The target is a bacterial DUF4258 domain-containing protein.

Target sequence: MKSIDEIREQLKSGNFEFTRHGLKRLVERNISRAEIMETGDNAIIIEDYPDDKYSPSCLILGLTINNRPLHLQVSRRESDILTIITLYEPDQTEWIDYSQRRL

Starting minibinder sequence: NVKELQKEFRSLYKEGLILSKQLGGQPPPKQALFNDIRGVDFDKMSEEDKKEYIKELKEGIEELKKYIAELKSQ

Predicted complex (target, then binder):
């Protein structure tokens, strides 16, 4: 499965694509390509989803240069390009420190 | 209606999370649907996208019920 180091490098280099769903979220949530690339300097995996009927995935947390927290759900399938499944700014009512779900 | 489906899906997903932590299983399926659900604006979707979204919720509910049953049986 794709490592965090590979994910960070693909984010930093702009080597990513979106599912149809992720592309709609990008526009709706006013998240720029530059902001996504910035998360590559500090991205960490906060949840792992090895449910692999179609593709293993994980949820990563990254901060932009302006300290905007972003969550990106990405495929962990080994590939030359990172596939971003969905993305959003985490809501503090749902997350502790943007990394741990409130239940 | 779609709001009731969303409520049921979210409730089942959260139950699955609690059980998986208690019992040591894999996390629940349909994570992208759950992660994204609070940001969905259903009324602004096309009719085709609305139908697909409802189908996705119904399928996710069925998968979550199956997942929970399997966790309880292990």
């Amino acid at each position: 499965m794709k490592s965090i180091d590979e994910i960070r490098e693909q984010l930093k280099s702009g080597n990513f694509e979106f599912t149809r769903h992720g592309l709609k979220r990008l526009v709706e949530r006013n998240i720029s390509r530059a902001e996504i690339m910035e998360t590559g300097d500090n991205a960490i995996i906060i949840e792992d989803y090895p449910d692999d009927k179609y593709s293993p995935s994980c949820l990563i947390l990254g901060l932009t240069i302006n300290n905007r927290p972003l969550h990106l759900q990405v495929s962990r399938r080994e590939s030359d390009i990172l596939t971003i499944i969905t993305l959003y700014e985490p809501d503090q009512t749902e997350w502790i420190d943007y990394s741990q779900r409130r239940l | 209606n779609v709001k009731e489906l969303q409520k049921e899906f979210r409730s089942l997903y959260k139950e699955g999370l609690i059980l998986s932590k208690q019992l040591g299983g894999q996390p629940p399926p349909k994570q992208a649907l759950f992660n994204d659900i609070r940001g969905v604006d259903f009324d602004k979707m096309s009719e085709e996208d609305k139908k697909e979204y409802i189908k996705e919720l119904k399928e996710g509910i069925e998968e979550l019920k199956k997942y929970i049953a399997e966790l309880k049986s292990q």

All structures and binding outcomes here are computed predictions, not laboratory measurements.

## Round 1: positions 22 and 27

Basically, Q22Y+P27Y pushes predicted binding sharply upward. In a binder loop, P27 rests against target Y49; the larger Y27 keeps that contact and also reaches target E47. Position 22, in helix 1, has no lasting contact before or after, while binder L17 newly meets target L103. The broader ring at 27 is a plausible source of the gain, though the swaps are not tested separately. Both enter the running best.

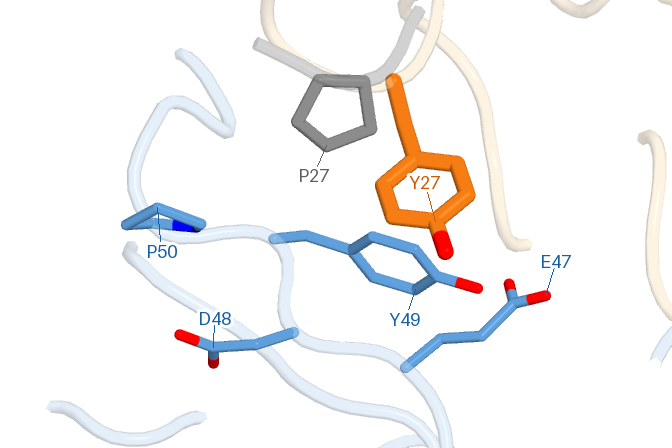
P27Y beside target E47, D48, Y49 and P50, with the old side chain gray, the new one orange and target residues blue. The close-ups each come from a single predicted structure, whose polar contacts are dashed; the text follows the consensus of the predictions, so the two can differ.

## Round 2: positions 32 and 49

The binder bearing A32K+D49T is predicted to engage the target far less tightly than the running best does. Binder A32, in helix 2, hydrogen-bonds through its backbone to target Q73, and binder D49, in helix 3, offers an acid to target R20 and K24. The variant cannot be placed reliably. Lysine may crowd the interface, or threonine may give up useful salt bridges. Neither swap is kept.

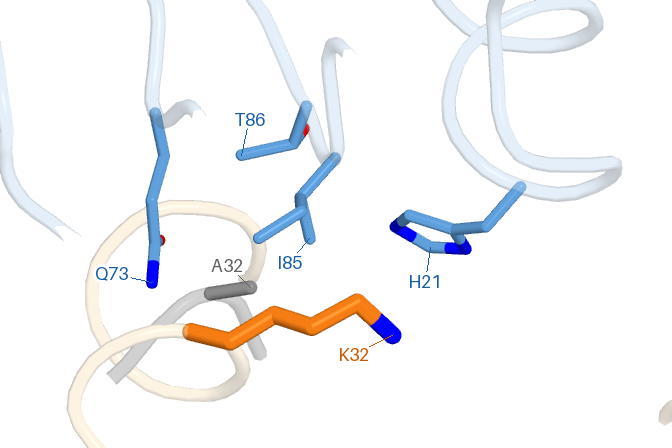
A32K with target H21, Q73, I85 and T86.

## Round 3: positions 21 and 41

Variant K21Q+D41N, modelled against the target: essentially no change in affinity. Binder K21, in helix 1, lies against target L103, which glutamine only grazes. The binder's loop residue D41 brushes target E28, and asparagine finds no regular partner. These contacts appear to matter little, and the running best stands.

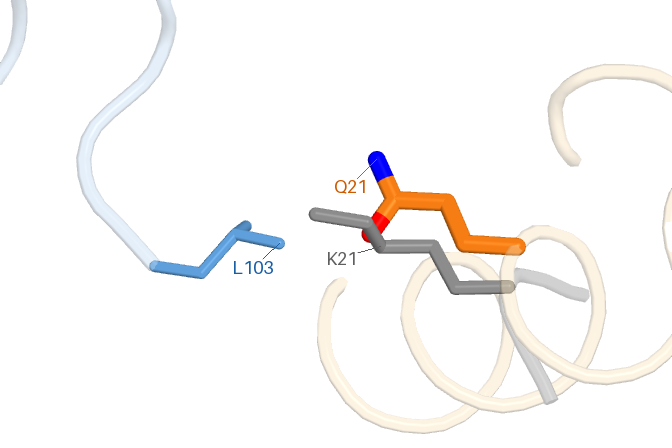
K21Q next to target L103.

## Round 4: positions 36 and 52

Basically, D36M+E52W pushes computed binding downward. Binder D36, in helix 2, hydrogen-bonds to target H21 and T86, forms a salt bridge with R25 and nestles against Y88. Methionine merely leans on H21. In helix 3, tryptophan likewise trades binder E52's salt bridge to target R20 for contact with H21. Both swaps remove an acid from a basic patch, so either could explain the loss, and both are dropped.

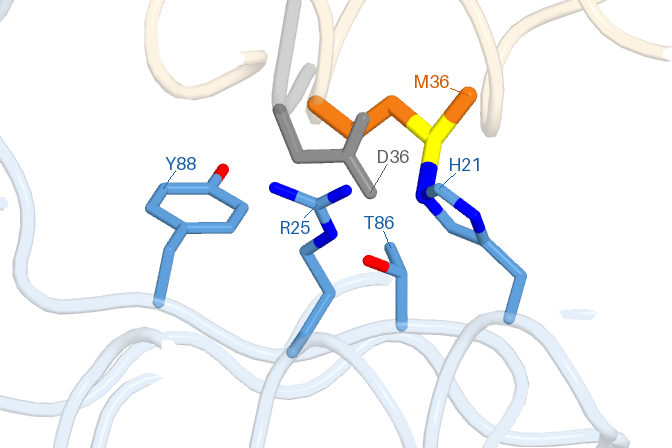
D36M among target H21, R25, T86 and Y88.

## Round 5: positions 35 and 36

The binder bearing N35Y+D36N is expected to hold the target much less tightly than the running best does. Binder N35, in helix 2, hydrogen-bonds to target Y49, Q73 and R101, right beside D36's polar network. No dependable arrangement emerges for the variant, which is set aside. Tyrosine may be too bulky at 35, while asparagine at 36 keeps aspartate's shape but lacks the charge that pairs with target R25.

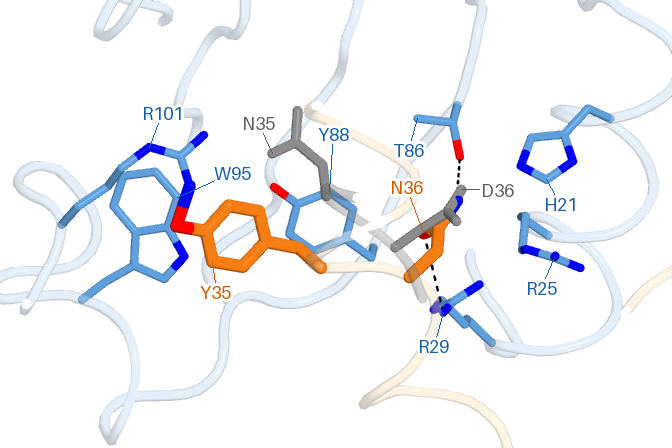
N35Y+D36N with target H21, R25, T86, Y88 and R101.

## Round 6: positions 27 and 38

Variant Y27F+R38K, modelled against the target: a loss in affinity. The binder adopts a different pose, in which F27 makes a backbone hydrogen bond to target R101 in place of tyrosine's contacts with E47 and Y49. In the loop after helix 2, binder R38 bridges to target D91 and E94, whereas lysine here reaches only D91. With the whole binder moving, the cost is hard to assign. Neither swap is retained.

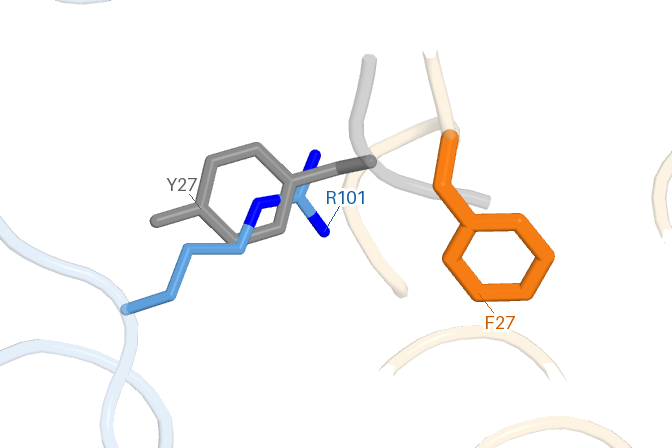
Y27F near target R101, with the old binder laid onto the new pose.

## Round 7: positions 35 and 39

Basically, N35M+G39R sends predicted binding steeply downward. The variant has no trustworthy placement and is discarded. Methionine cannot reproduce the side-chain hydrogen bonding of binder N35, which is one likely cause. Binder G39 only skims target E28, but arginine there could also restrict a loop that benefits from glycine's flexibility.

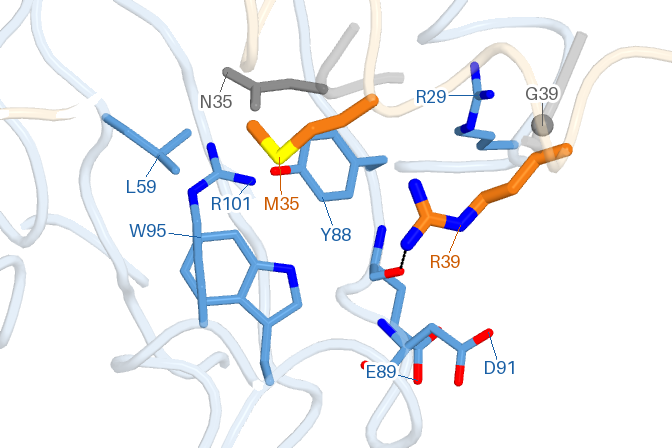
N35M+G39R with target R29, Y88, D91, W95 and R101.

## Round 8: positions 32 and 36

The binder bearing A32F+D36E is predicted to engage the target less tightly than the running best does. Binder F32 keeps the backbone bond to target Q73 and adds contact with H21 and I85. Binder E36 still bonds to target H21, T86 and R25, and gains R29. These local contacts do not explain the decline. Elsewhere, binder D49 loses its salt bridge to target R20, perhaps because the larger side chains alter the fit. The pair is dropped.

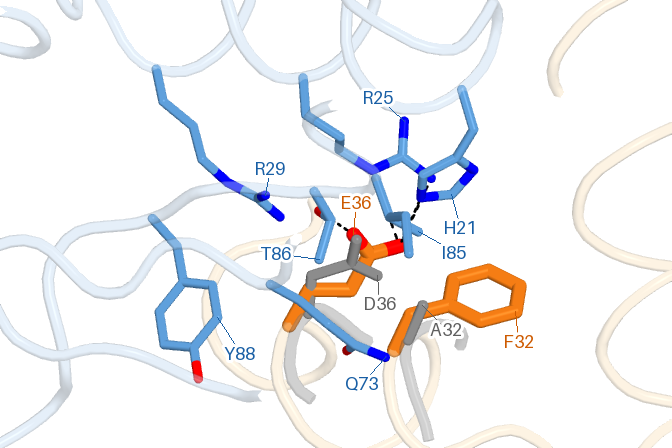
A32F+D36E with target H21, R25, R29, Q73, I85 and T86.

## Round 9: positions 27 and 36

Variant Y27V+D36W, assessed against the target: a large loss in computed affinity. Its position on the target is uncertain, so only the old contacts offer clues. Valine is probably too short to span target E47 and Y49, and tryptophan puts a big neutral ring where aspartate pairs with target R25. The running best is unchanged.

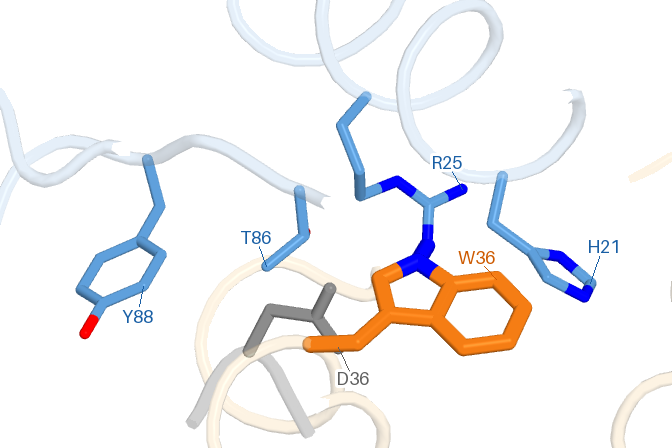
D36W among target H21, R25, T86 and Y88.

## Round 10: positions 36 and 38

Basically, D36F+R38P drives expected binding far downward. No convincing complex is found, and neither swap survives. Together they remove the charges behind salt bridges to target R25 on one side and D91 and E94 on the other. Proline may additionally distort the binder's loop.

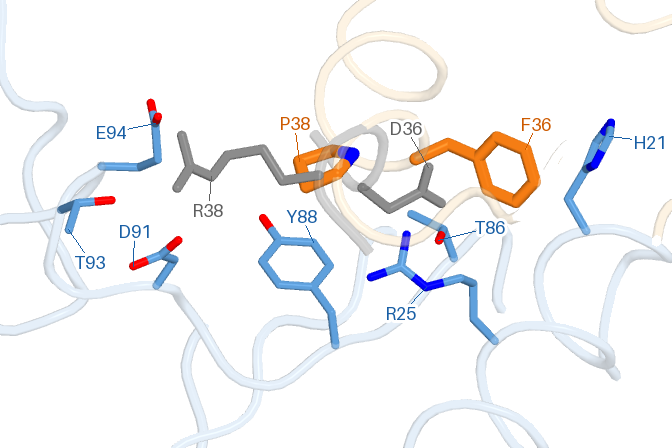
D36F+R38P with target H21, R25, T86, D91 and E94.

## Round 11: positions 36 and 56

The binder bearing D36Y+E56P is modelled as gripping the target far less tightly than the running best does. It lacks a reliable docking position and is rejected. Tyrosine removes the acid facing target H21 and R25. Binder E56 hardly reaches target H21, but proline lacks a backbone amide hydrogen and could disrupt helix 3, so the fold may suffer too.

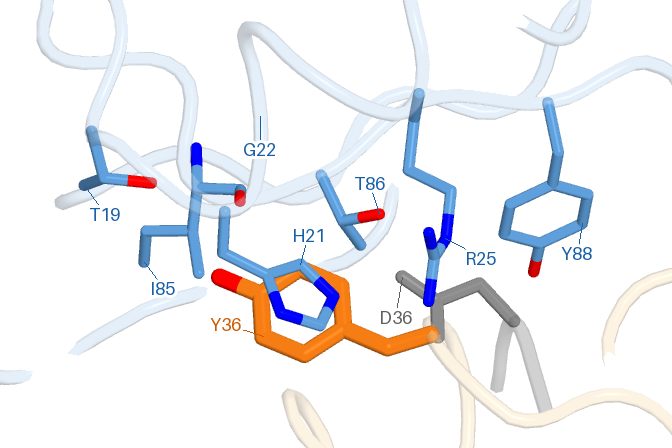
D36Y near target H21, R25, T86 and Y88, with the variant laid onto the earlier design's pose.

## Round 12: positions 27 and 30

Variant Y27R+K30S, modelled against the target: a steep loss in affinity. Binder R27 still touches target Y49, but gives up E47 and brings a positive charge close to target R101. The bridge from binder D49 to target R20 also disappears. Position 30, in helix 2, has no consistent partner either way, making repulsion at 27 a reasonable suspect. Both swaps are left behind.

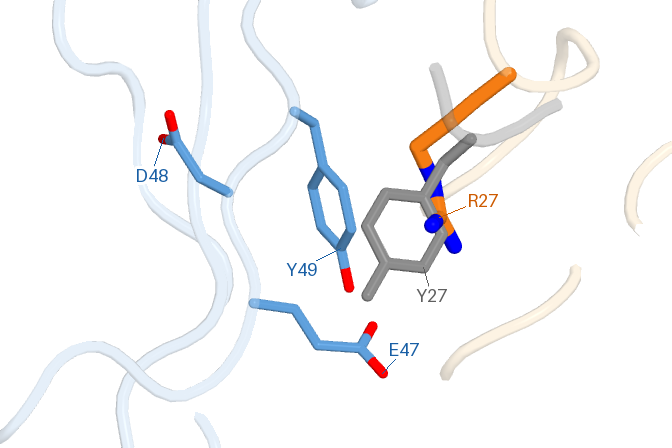
Y27R beside target E47, D48 and Y49.

## Round 13: positions 31 and 66

Basically, Q31F+K66E pushes predicted binding upward. In helix 2, binder Q31 rests on target Y49; F31 instead lies against target R101 and hydrogen-bonds to it through the backbone. The pose shifts, bringing binder Y13 and L17 onto R101 too. In exchange, binder Q26, Y27 and F34 leave target D51, Y49 and R101, respectively.

Aromatic rings suit arginine's flat charged group, which may explain the gain. Position 66, in helix 3, makes no sustained contact, though its charge reversal could contribute. Both swaps join the running best.

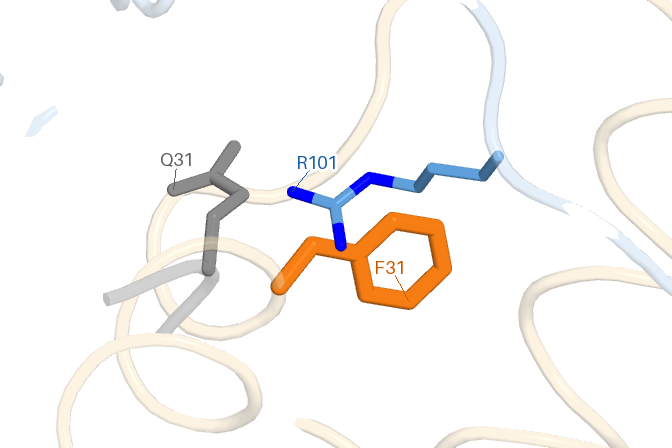
Q31F beside target R101, with the old binder laid onto the new pose.

## Round 14: positions 17 and 32

The binder bearing L17R+A32E is expected to engage the target much less tightly than the running best does. Binder L17, in helix 1, sits against target R101 and L103, and binder A32 now touches target Y49. The variant cannot be positioned with any certainty and is discarded. Arginine may repel target R101, while glutamate may fit poorly near target Y49 and the acidic E47.

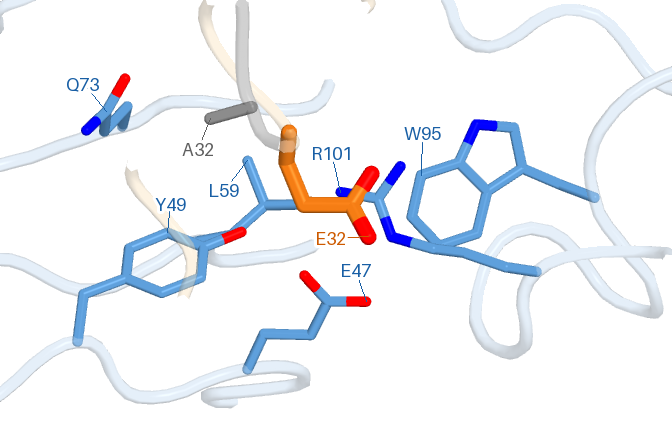
A32E near target E47, Y49, Q73 and R101, with the variant laid onto the earlier design's pose.

## Round 15: positions 31 and 34

Variant F31Q+F34Y, assessed against the target: a large loss in predicted affinity. The pose shifts, returning binder Q31 and Y27 to target Y49 and restoring binder N35's bonds to Y49 and Q73. Position 34, in helix 2, moves from target E94 to R101, while binder Y13, Y27 and residue 31 all let go of R101. The cluster around that arginine seems worth more than the recovered contacts. The running best stays.

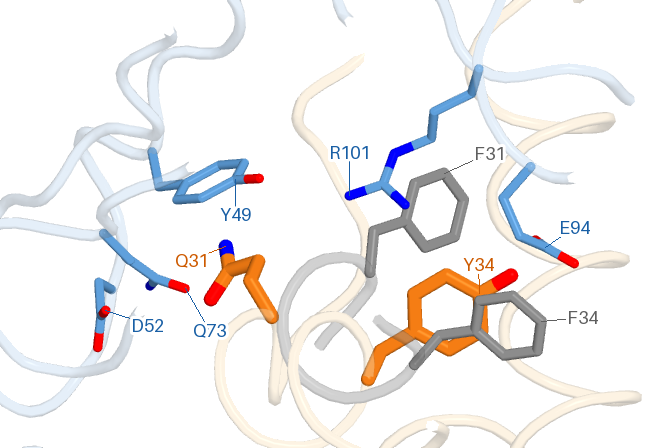
F31Q+F34Y with target Y49, Q73, E94 and R101.

## Round 16: positions 35 and 40

Basically, N35L+V40S pushes computed binding sharply downward. Binder N35 now tucks against target Y88 and W95 while hydrogen-bonding to R101. Leucine is similar in size but has no polar group for such a bond. The binder's loop residue V40 only grazes target R25 and R29, though serine might unsettle that loop. With no credible complex to inspect, these remain guesses, and neither swap is kept.

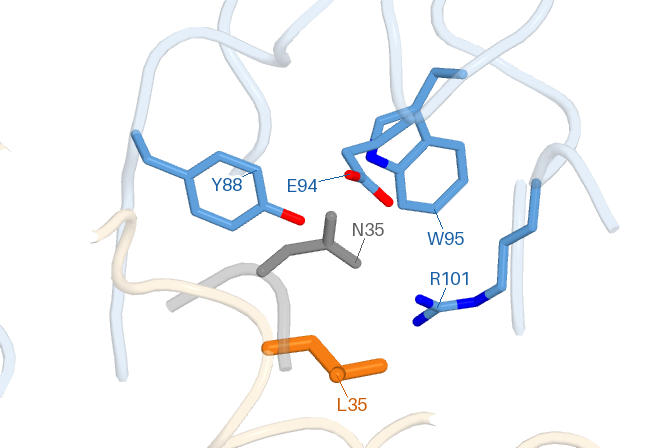
N35L among target Y88, E94, W95 and R101.

## Round 17: positions 34 and 38

The binder bearing F34Y+R38K is predicted to engage the target more tightly than the running best does. Binder Y34 preserves phenylalanine's contact with target E94 and adds a hydrogen bond, presumably through its hydroxyl. Binder K38 retains arginine's salt bridges to both target D91 and E94. The added bond is a plausible explanation, and both swaps are carried forward.

Each also appears in an earlier losing pair. That casts suspicion on F31Q in round 15 and, less directly because the background differs, on Y27F in round 6.

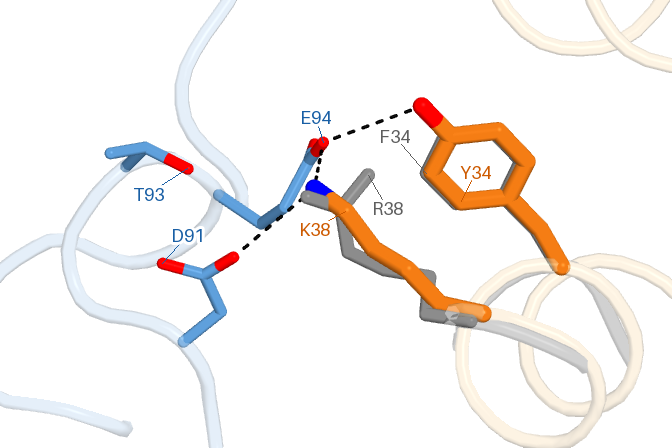
F34Y+R38K with target D91, T93 and E94.

## Round 18: positions 17 and 29

Variant L17T+P29D, modelled against the target: a heavy loss in affinity. Binder L17 covers target R101 and L103, and binder P29, early in helix 2, lies against target Y49 and D52. The variant finds no well-defined seat and is dropped. Threonine may offer too little nonpolar surface, and aspartate may repel target D52.

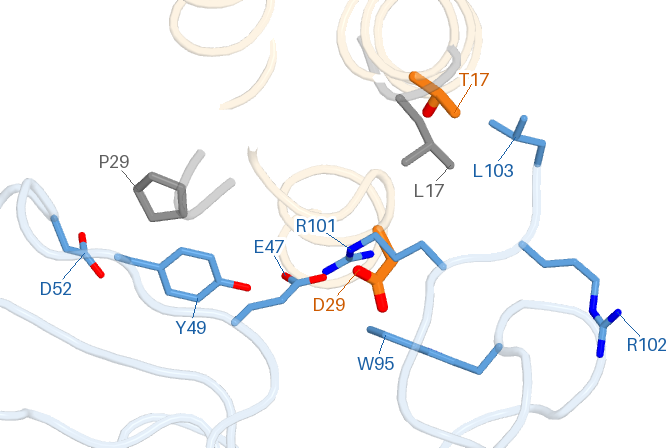
L17T+P29D near target Y49, D52, R101 and L103, with the variant laid onto the earlier design's pose.

## What the predictions favor

The best design overall comes from round 17. It carries Q22Y+P27Y+Q31F+F34Y+R38K+K66E and is predicted to bind far better than the start, with a confidently modelled interface.

Final sequence: NVKELQKEFRSLYKEGLILSKYLGGQYPPKFALYNDIKGVDFDKMSEEDKKEYIKELKEGIEELKEYIAELKSQ

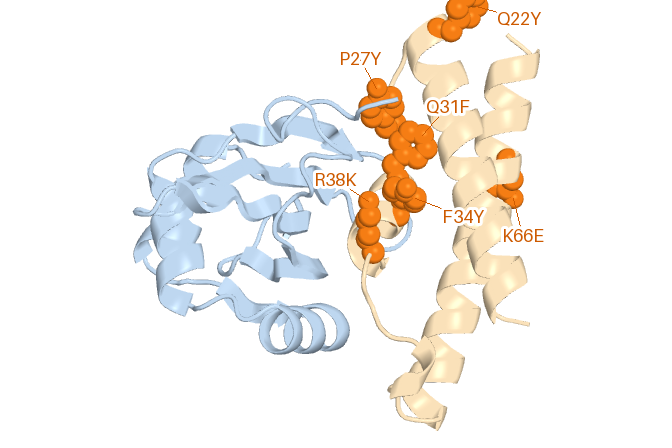
The whole final complex, with the target pale blue, the binder pale orange and side chains that differ from the start as orange spheres.

The predictions favor a compact polar pair on binder helix 2: asparagine at 35 against target Y88, W95 and R101, and aspartate at 36 facing target H21, R25, R29 and T86. Every variant altering either fares worse, even with a conservative replacement, although each carries a second swap.

Around that pair, they favor aromatic and nonpolar side chains. Binder Y13, L17, Y27 and F31 surround target R101, while the small P29 and A32 meet target Y49. The target's acidic D91 and E94 suit a positive residue at binder position 38, with tyrosine at 34 bonding to E94. Binder K14, D49 and E63 add salt bridges to target E94, K24 and K53, respectively.

The modelled losses argue against bulk or lost polarity at binder positions 35 and 36, positive charge near target R101, acid near target D52, large or charged residues at binder position 32, and proline within helix 3 or at position 38.